# A minibinder against an actinomycete peptidase-domain protein

The target was a peptidase S24/S26A/S26B/S26C domain-containing protein from Actinomycetota, and the sequence used may represent just one domain of it.

Target sequence: MSARLEPTLRGWGRVLVEGNSMLPTLRSGDRCLVRWGAPPRLGDVVVARRPDRPDRPDLLVIKRLTAREADGAWLEGDNRDGSHDSWVFGAVAEVDLLGVVRMRYRPRPSRIARAVGHC

Starting minibinder, 71 residues: DEEEKRESLRRVYRGVQKDIDEDPETAEALEILYANGNFIILRIKLEGEFYRATLDDLYEISEEEYLEATQ

Here is the predicted structure of the unmutated complex.
Amino acid sequence: MSARLEPTLRGWGRVLVEGNSMLPTLRSGDRCLVRWGAPPRLGDVVVARRPDRPDRPDLLVIKRLTAREADGAWLEGDNRDGSHDSWVFGAVAEVDLLGVVRMRYRPRPSRIARAVGHC
Amino acid sequence: DEEEKRESLRRVYRGVQKDIDEDPETAEALEILYANGNFIILRIKLEGEFYRATLDDLYEISEEEYLEATQ
């Protein structure tokens, strides 16, 4: 799953969710508020660059930060039926974690809760 | 730096308000209760929750905190 983002690295932004990897938390078409540059914590939903597409730094993903390892952040989609995430592309460098999704505001607003220990 | 954050907050305010104005489903569920150059207060209508988006982050607040901030 990827999102279309404005390339600002500080302050607030709005993002459109594309794809289904964060179901049921986020659905394709959801619009969210992102805090760029916020330090992510375990269980946050983050916006990140893909380590497997260094040629396309404009391709961003929205995933949950589920673990931190020695070699980087482990990102996973909430959708158990499928997600192109760290199980496919490995750990993500901390510098590539660009912001934290704080709220889905459209169409059904909700804060985006941290989720730790959901295994 | 701080001015970039203020501008980003203004852009979010305008974009969210436009979505509310253009989408009845969103308008039934969300409203912007207050805004100035430093923060926005949002309400999730069906849940009754209040949120303050400052220059730095988003915080849940109580109705009492909203009333104190806007009175």

The site on the target mixed nonpolar surface with abundant positive charge. Its strands carried Trp12, Gly13, Leu33, Met103 and Tyr105 among Arg14, Arg31, Arg35, Arg102 and Arg106. Loops added Arg10 and Gly11, along with a stretch rich in proline and arginine from Pro107 to Arg111.

All structures and binding outcomes here were predictions, with no affinity measurements behind them. Each variant made one edit to the working design, meaning the best design up to that point.

## The binder's third strand

The first variant changed binder tyrosine 51 to phenylalanine and gave a predicted gain. Both rings lay against the target's Met103 and Arg111, so this third-strand position kept its packing without the hydroxyl. Elsewhere, binder Glu25 formed a salt bridge with target Arg108. A hydroxyl is costly to bury without a partner, which may have favored phenylalanine, although the new salt bridge could also have contributed. Phe51 entered the working design.

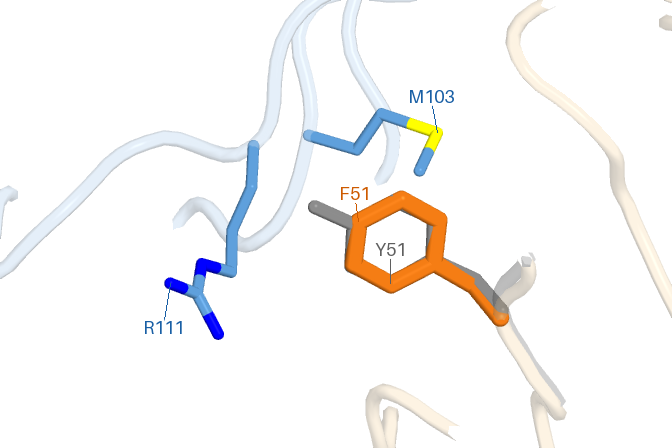
Binder tyrosine 51 to phenylalanine, with the old side chain in gray, the new one in orange, and target Met103 and Arg111 in blue. Dashes in these pictures mark polar contacts in a single prediction; the discussion ignores those that don't recur across predictions.

Changing alanine 53 to leucine, on the same strand, also brought a predicted gain. Alanine already touched target Trp12, and leucine probably covered more of that broad ring. Binder Asp56 gained a salt bridge to target Arg35, and binder Leu58 a backbone hydrogen bond to target Arg102. In exchange, binder Leu9, Leu42 and Ile44 lost contact with target Trp12, Met103 and Ser110, respectively. Leu53 was carried forward.

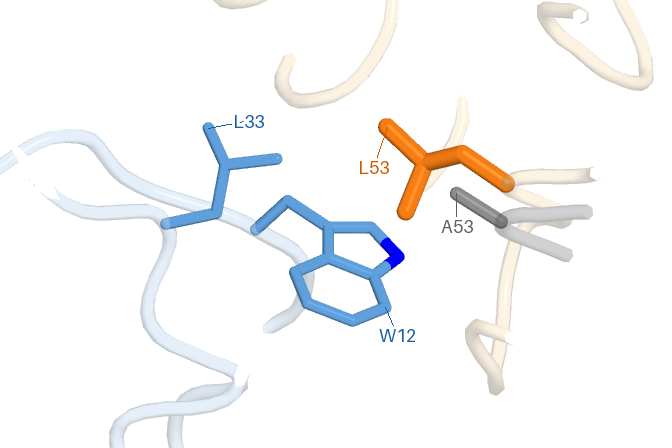
Binder alanine 53 to leucine, beside target Trp12 and Leu33.

## Around the target's Arg102 to Pro109 stretch

In the binder's second helix, threonine 26 to leucine left predicted binding about the same. Either side chain rested against target Arg106, while neighboring binder Glu25 lost its contact with target Pro107. The larger nonpolar group found no new partner, and the working design kept threonine.

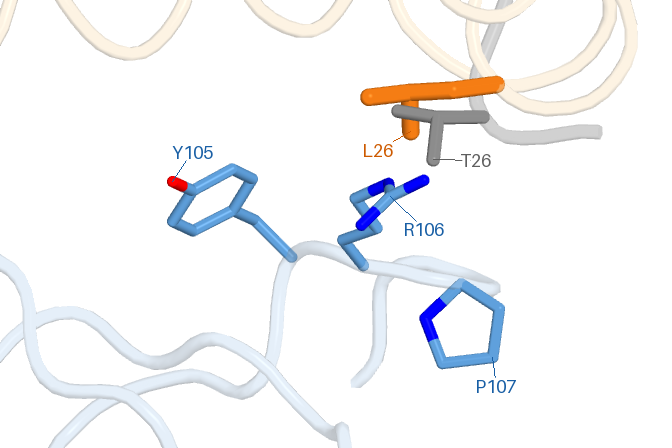
Binder threonine 26 to leucine, with target Tyr105, Arg106 and Pro107.

A predicted loss followed the edit of aspartate 57 to isoleucine, in the loop before the binder's fourth strand. Aspartate had formed a salt bridge with target Arg102, whereas isoleucine only grazed target Trp12. The backbone hydrogen bond from binder Leu58 to Arg102 went too. New packing between binder Glu4 and target Arg10 apparently could not make up for the looser hold on Arg102, and Asp57 stayed.

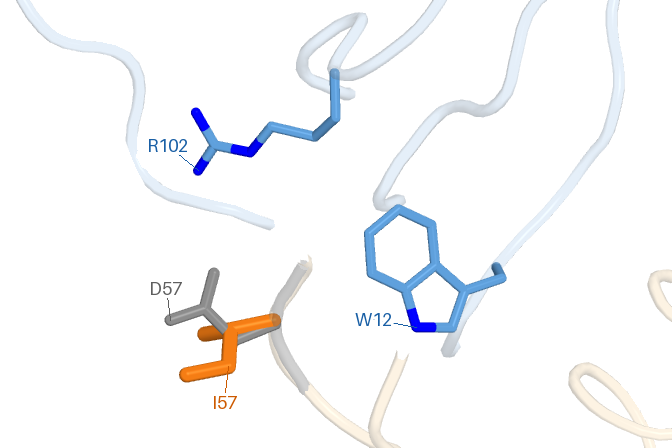
Binder aspartate 57 to isoleucine, near target Trp12 and Arg102.

Isoleucine 44 to asparagine, in the binder's second strand, produced a predicted gain. Asparagine preserved the packing against target Pro109 and added a hydrogen bond to its backbone. Proline's backbone offers a carbonyl but no NH, so a side-chain donor plausibly suited this spot better than a purely nonpolar group.

Other contacts shifted as well. Binder Ala29 moved from target Pro109 to Arg108, which binder Leu46 also reached, and binder Leu58 traded packing on target Arg102 for Arg111. Asn44 joined Phe51 and Leu53 in the working design.

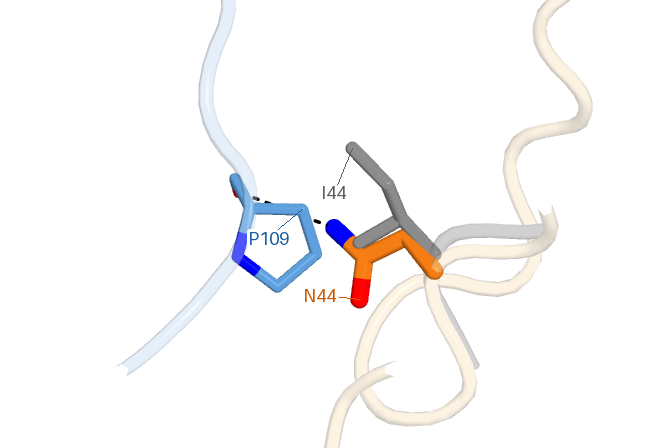
Binder isoleucine 44 to asparagine, next to target Pro109.

## The interface margins and beyond

Replacing binder alanine 35 with isoleucine, in the first strand, made no appreciable difference to the prediction. Neither residue held a lasting contact with the target. Elsewhere, packing appeared at target Arg10 and Leu33, while binder Phe51 let go of target Arg111 and binder Leu55 and Leu58 lost backbone hydrogen bonds. These indirect shifts brought no net benefit, and the edit was set aside.

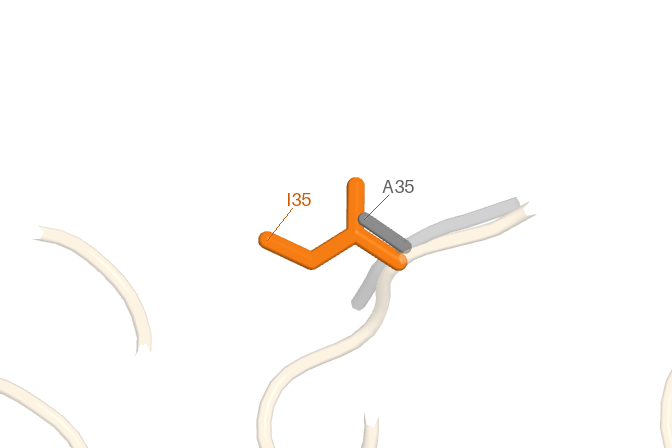
Binder alanine 35 to isoleucine, with no target residue near enough to be drawn.

Threonine 26 to leucine was then tried on the design containing Asn44, and the predicted result was again neutral. Leucine lay against target Arg106 as threonine had. Binder Leu53 reached target Leu33, but binder Asp19, Glu25 and Leu55 gave up contacts. The new background had not made leucine any more useful, so Thr26 remained.

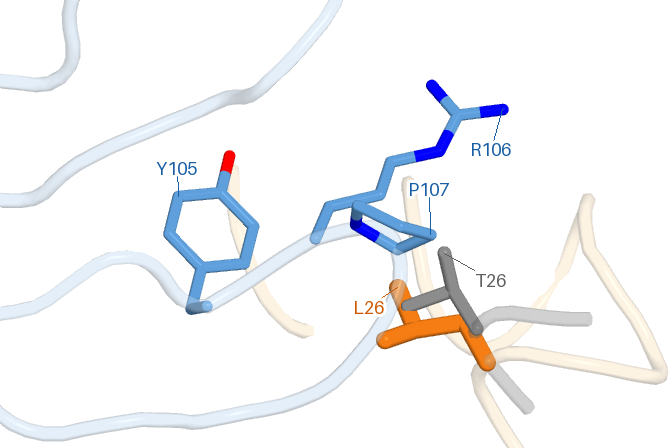
Binder threonine 26 to leucine in the Asn44 background, with target Tyr105, Arg106 and Pro107.

Predicted binding also held level when lysine 18, in the binder's first helix, became alanine. Neither side chain engaged the target consistently, although binder Glu22 picked up a salt bridge with target Arg106. Removing a positive charge might seem helpful against so many arginines, but at this position it offered no advantage and was not kept.

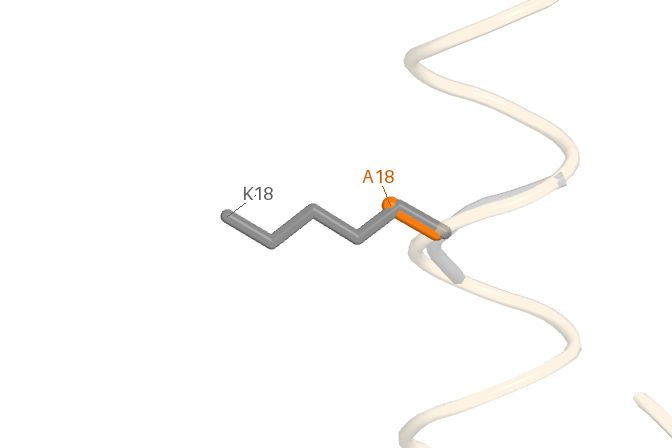
Binder lysine 18 to alanine, with no target residue within drawing distance.

## Against the target's strands

Glycine 15 to lysine, also in the first helix, caused a large predicted loss. Glycine had only brushed target Arg14, whereas lysine pressed against it and brought like charges together. Binder Glu25 and Ala29 lost their contacts with target Arg108, and binder Leu55 its backbone hydrogen bond to target Trp12. Repulsion, crowding or both were the likely cause, suggesting that a residue can matter for the room it leaves. Gly15 was retained.

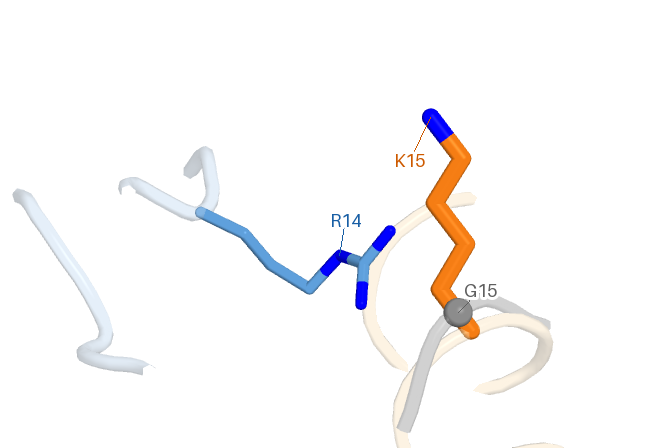
Binder glycine 15 to lysine, beside target Arg14.

The variant changing leucine 30 to phenylalanine, in the binder's first strand, showed a predicted loss. The ring kept leucine's contacts with target Tyr105 and Pro109 and also reached Met103. However, packing was lost between binder Asp19 and target Arg106 and between binder Ala29 and target Arg108, while binder Leu58 shifted from target Arg111 to Arg102. The rigid ring may have won its extra contact by disturbing the surrounding fit. The working design kept leucine.

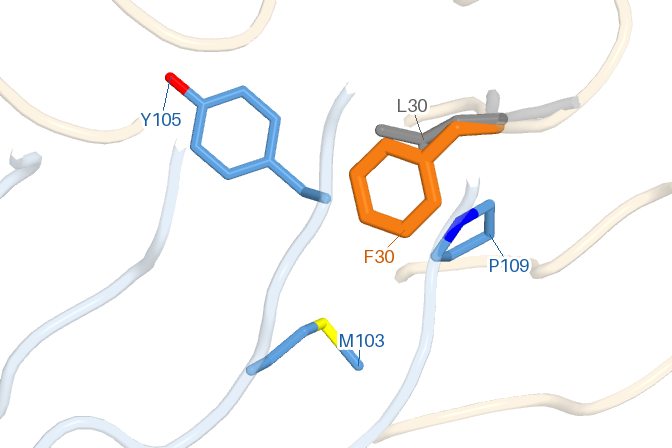
Binder leucine 30 to phenylalanine, among target Met103, Tyr105 and Pro109.

With valine 12 to asparagine, in the binder's first helix, the predicted loss was large. Valine had sat against target Trp12 and Gly13. Asparagine did so too, and even added a hydrogen bond to the Trp12 backbone, but binder Ser8 stopped packing on Trp12 and binder Glu25 lost hold of target Pro107 and Arg108. Burying a polar amide here probably cost more than the new bond repaid, and asparagine is also poorly suited to helices. Val12 stayed.

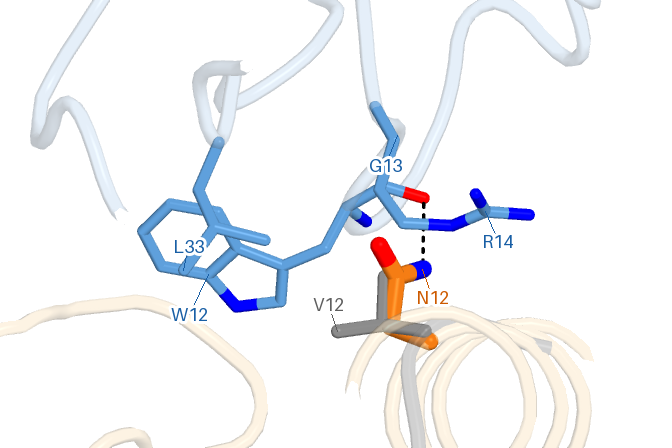
Binder valine 12 to asparagine, with target Trp12, Gly13, Arg14 and Leu33.

Changing binder threonine 26 to asparagine yielded neither a predicted gain nor a loss. Asparagine kept the contact with target Arg106 and added hydrogen bonds to the backbones of target Tyr105 and Pro107, while binder Leu58 exchanged packing on target Arg111 for Arg102. The new bonds may merely have replaced bonds to water. Threonine, leucine and asparagine had now fared alike here, and threonine was left in place.

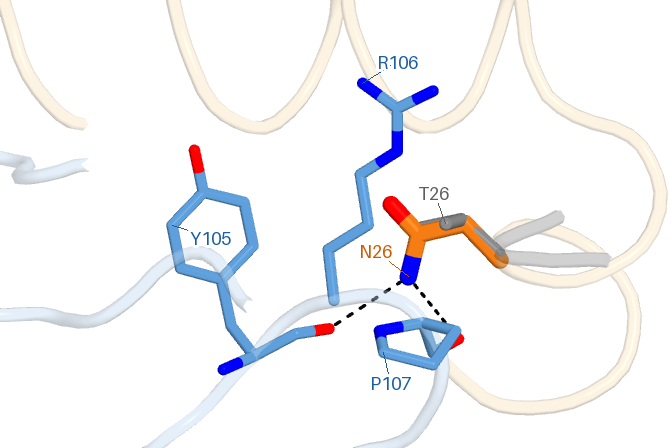
Binder threonine 26 to asparagine, alongside target Tyr105, Arg106 and Pro107.

## Around the target's Arg10 and Trp12

Threonine 54 to aspartate, in the binder's third strand, left the prediction essentially unchanged. This position bonded to target Trp12 through its backbone, which aspartate also did, probably explaining the tolerance. Adjacent binder Leu55 lost its own backbone hydrogen bond to Trp12 without evident cost. The edit was not adopted.

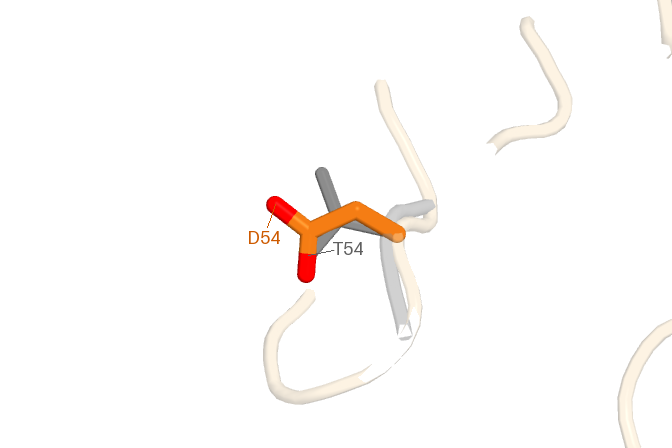
Binder threonine 54 to aspartate, with no target residue close enough to appear.

Shortening binder glutamate 4 to aspartate, early in the first helix, was neutral for predicted binding. The salt bridge with target Arg10 gave way to simple packing, although the negative charge remained. That particular pairing therefore seemed to contribute little, as is common for salt bridges exposed to water. Glu4 was kept.

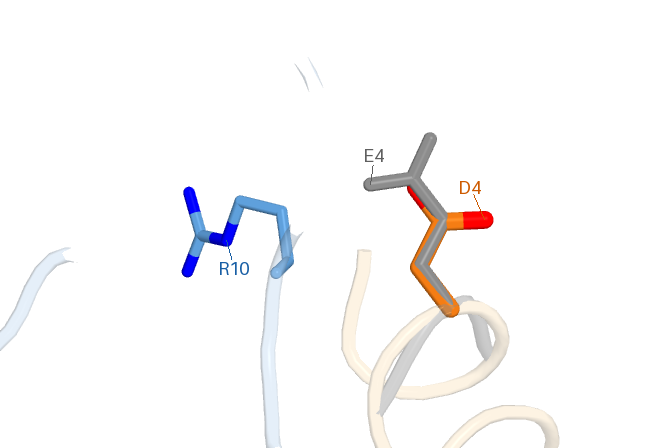
Binder glutamate 4 to aspartate, near target Arg10.

One helical turn along, serine 8 to threonine also left predicted binding where it was. Both residues nestled against target Gly11 and Trp12 and hydrogen-bonded to the Trp12 backbone. Threonine conserved the hydroxyl, and its extra methyl group reached nothing new. The working design continued with serine.

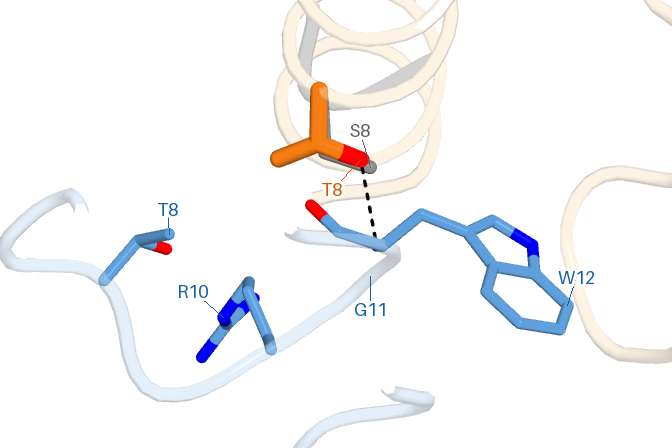
Binder serine 8 to threonine, with the target's Thr8, Arg10, Gly11 and Trp12.

No clear predicted change came from leucine 53 to valine in the binder's third strand. Valine still leaned on target Trp12. Binder Leu58 gained packing on target Arg102, and binder Glu4 lost its salt bridge to target Arg10. Taken with the earlier gain over alanine, this suggested that position 53 benefited from a branched nonpolar side chain without needing leucine's full length. Leu53 remained.

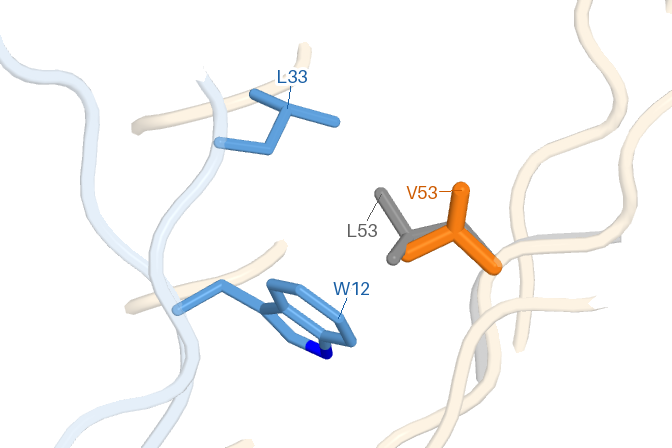
Binder leucine 53 to valine, beside target Trp12 and Leu33.

## Polar contacts along the target's Tyr105 to Pro109 stretch

Asparagine 44 to glutamate, in the binder's second strand, led to a predicted loss. Packing on target Pro109 survived, but the hydrogen bond to its backbone did not, consistent with a carboxylate having no hydrogen to donate. Binder Glu25, Phe51 and Leu55 also lost contacts with target Arg108, Arg111 and Trp12, respectively, though binder Leu53 reached target Leu33. Asparagine had outperformed both isoleucine and glutamate, pointing to its donor group as the useful feature, and it was retained.

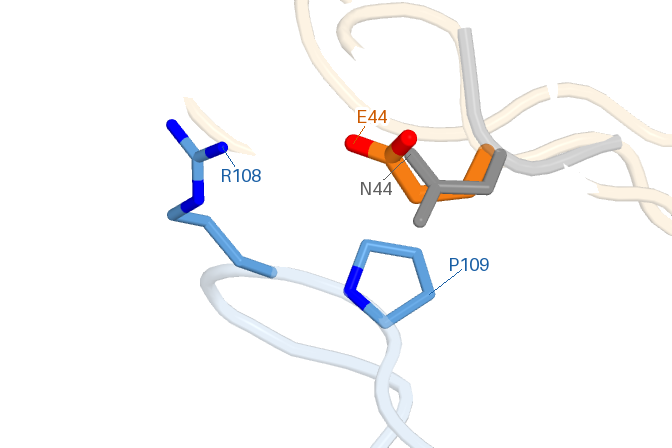
Binder asparagine 44 to glutamate, with target Arg108 and Pro109.

Changing aspartate 19 to leucine, in the binder's first helix, resulted in a large predicted loss. Aspartate had formed salt bridges with target Arg14, Arg31 and Arg106, hydrogen-bonded to target Tyr105, and packed within that cluster. The variant could not be placed reliably on the target, so its contacts were unknown. Leucine could supply neither the charge nor the hydrogen bond, and the likeliest reading was that an anchor had been removed. Asp19 stayed.

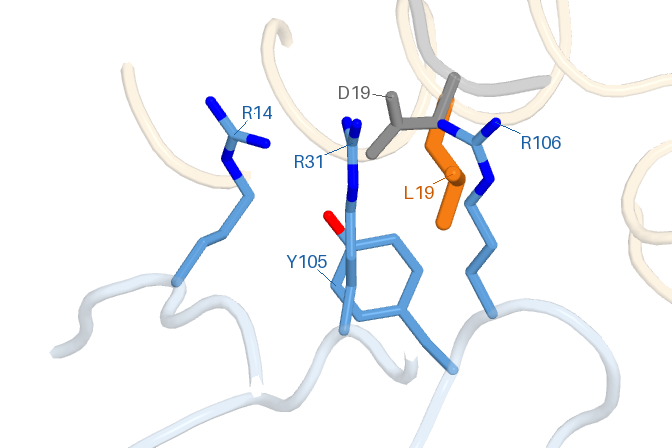
Binder aspartate 19 to leucine, with the variant laid onto the working design's pose beside target Arg14, Arg31, Tyr105 and Arg106.

## The whole interface

The best design overall combined tyrosine 51 to phenylalanine, alanine 53 to leucine and isoleucine 44 to asparagine. It showed a large predicted gain over the start, and its interface was modelled with confidence.

Final sequence: DEEEKRESLRRVYRGVQKDIDEDPETAEALEILYANGNFIILRNKLEGEFFRLTLDDLYEISEEEYLEATQ

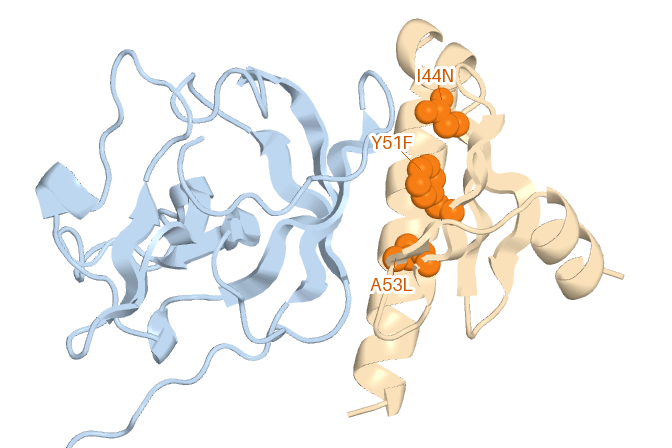
The whole final complex, with the target in pale blue, the binder in pale orange and the side chains that differ from the start as orange spheres.

The predictions favored a binder that met the target's arginines with well-placed acids, above all Asp19 facing target Arg14, Arg31 and Arg106, and also Asp57 facing target Arg102. The salt bridge from binder Glu25 to target Arg108 appeared with a gain and vanished in several losses, but was never tested directly. Negative charge alone was not enough: binder position 44 did best with a neutral amide able to donate to the target's Pro109 backbone.

On the nonpolar surface, the predictions favored binder Val12 and a leucine or valine at 53 against target Trp12, binder Phe51 against target Met103 and Arg111, and binder Leu30 against target Tyr105 and Pro109. Binder positions 4, 8, 18, 26, 35 and 54 tolerated the edits tried without benefiting. The changes to avoid, as modelled, were swapping the acids at 19 or 57 for nonpolar residues, putting a polar amide at 12, enlarging 30 to an aromatic ring, removing the donor at 44, and replacing Gly15 with a long, positive side chain beside target Arg14.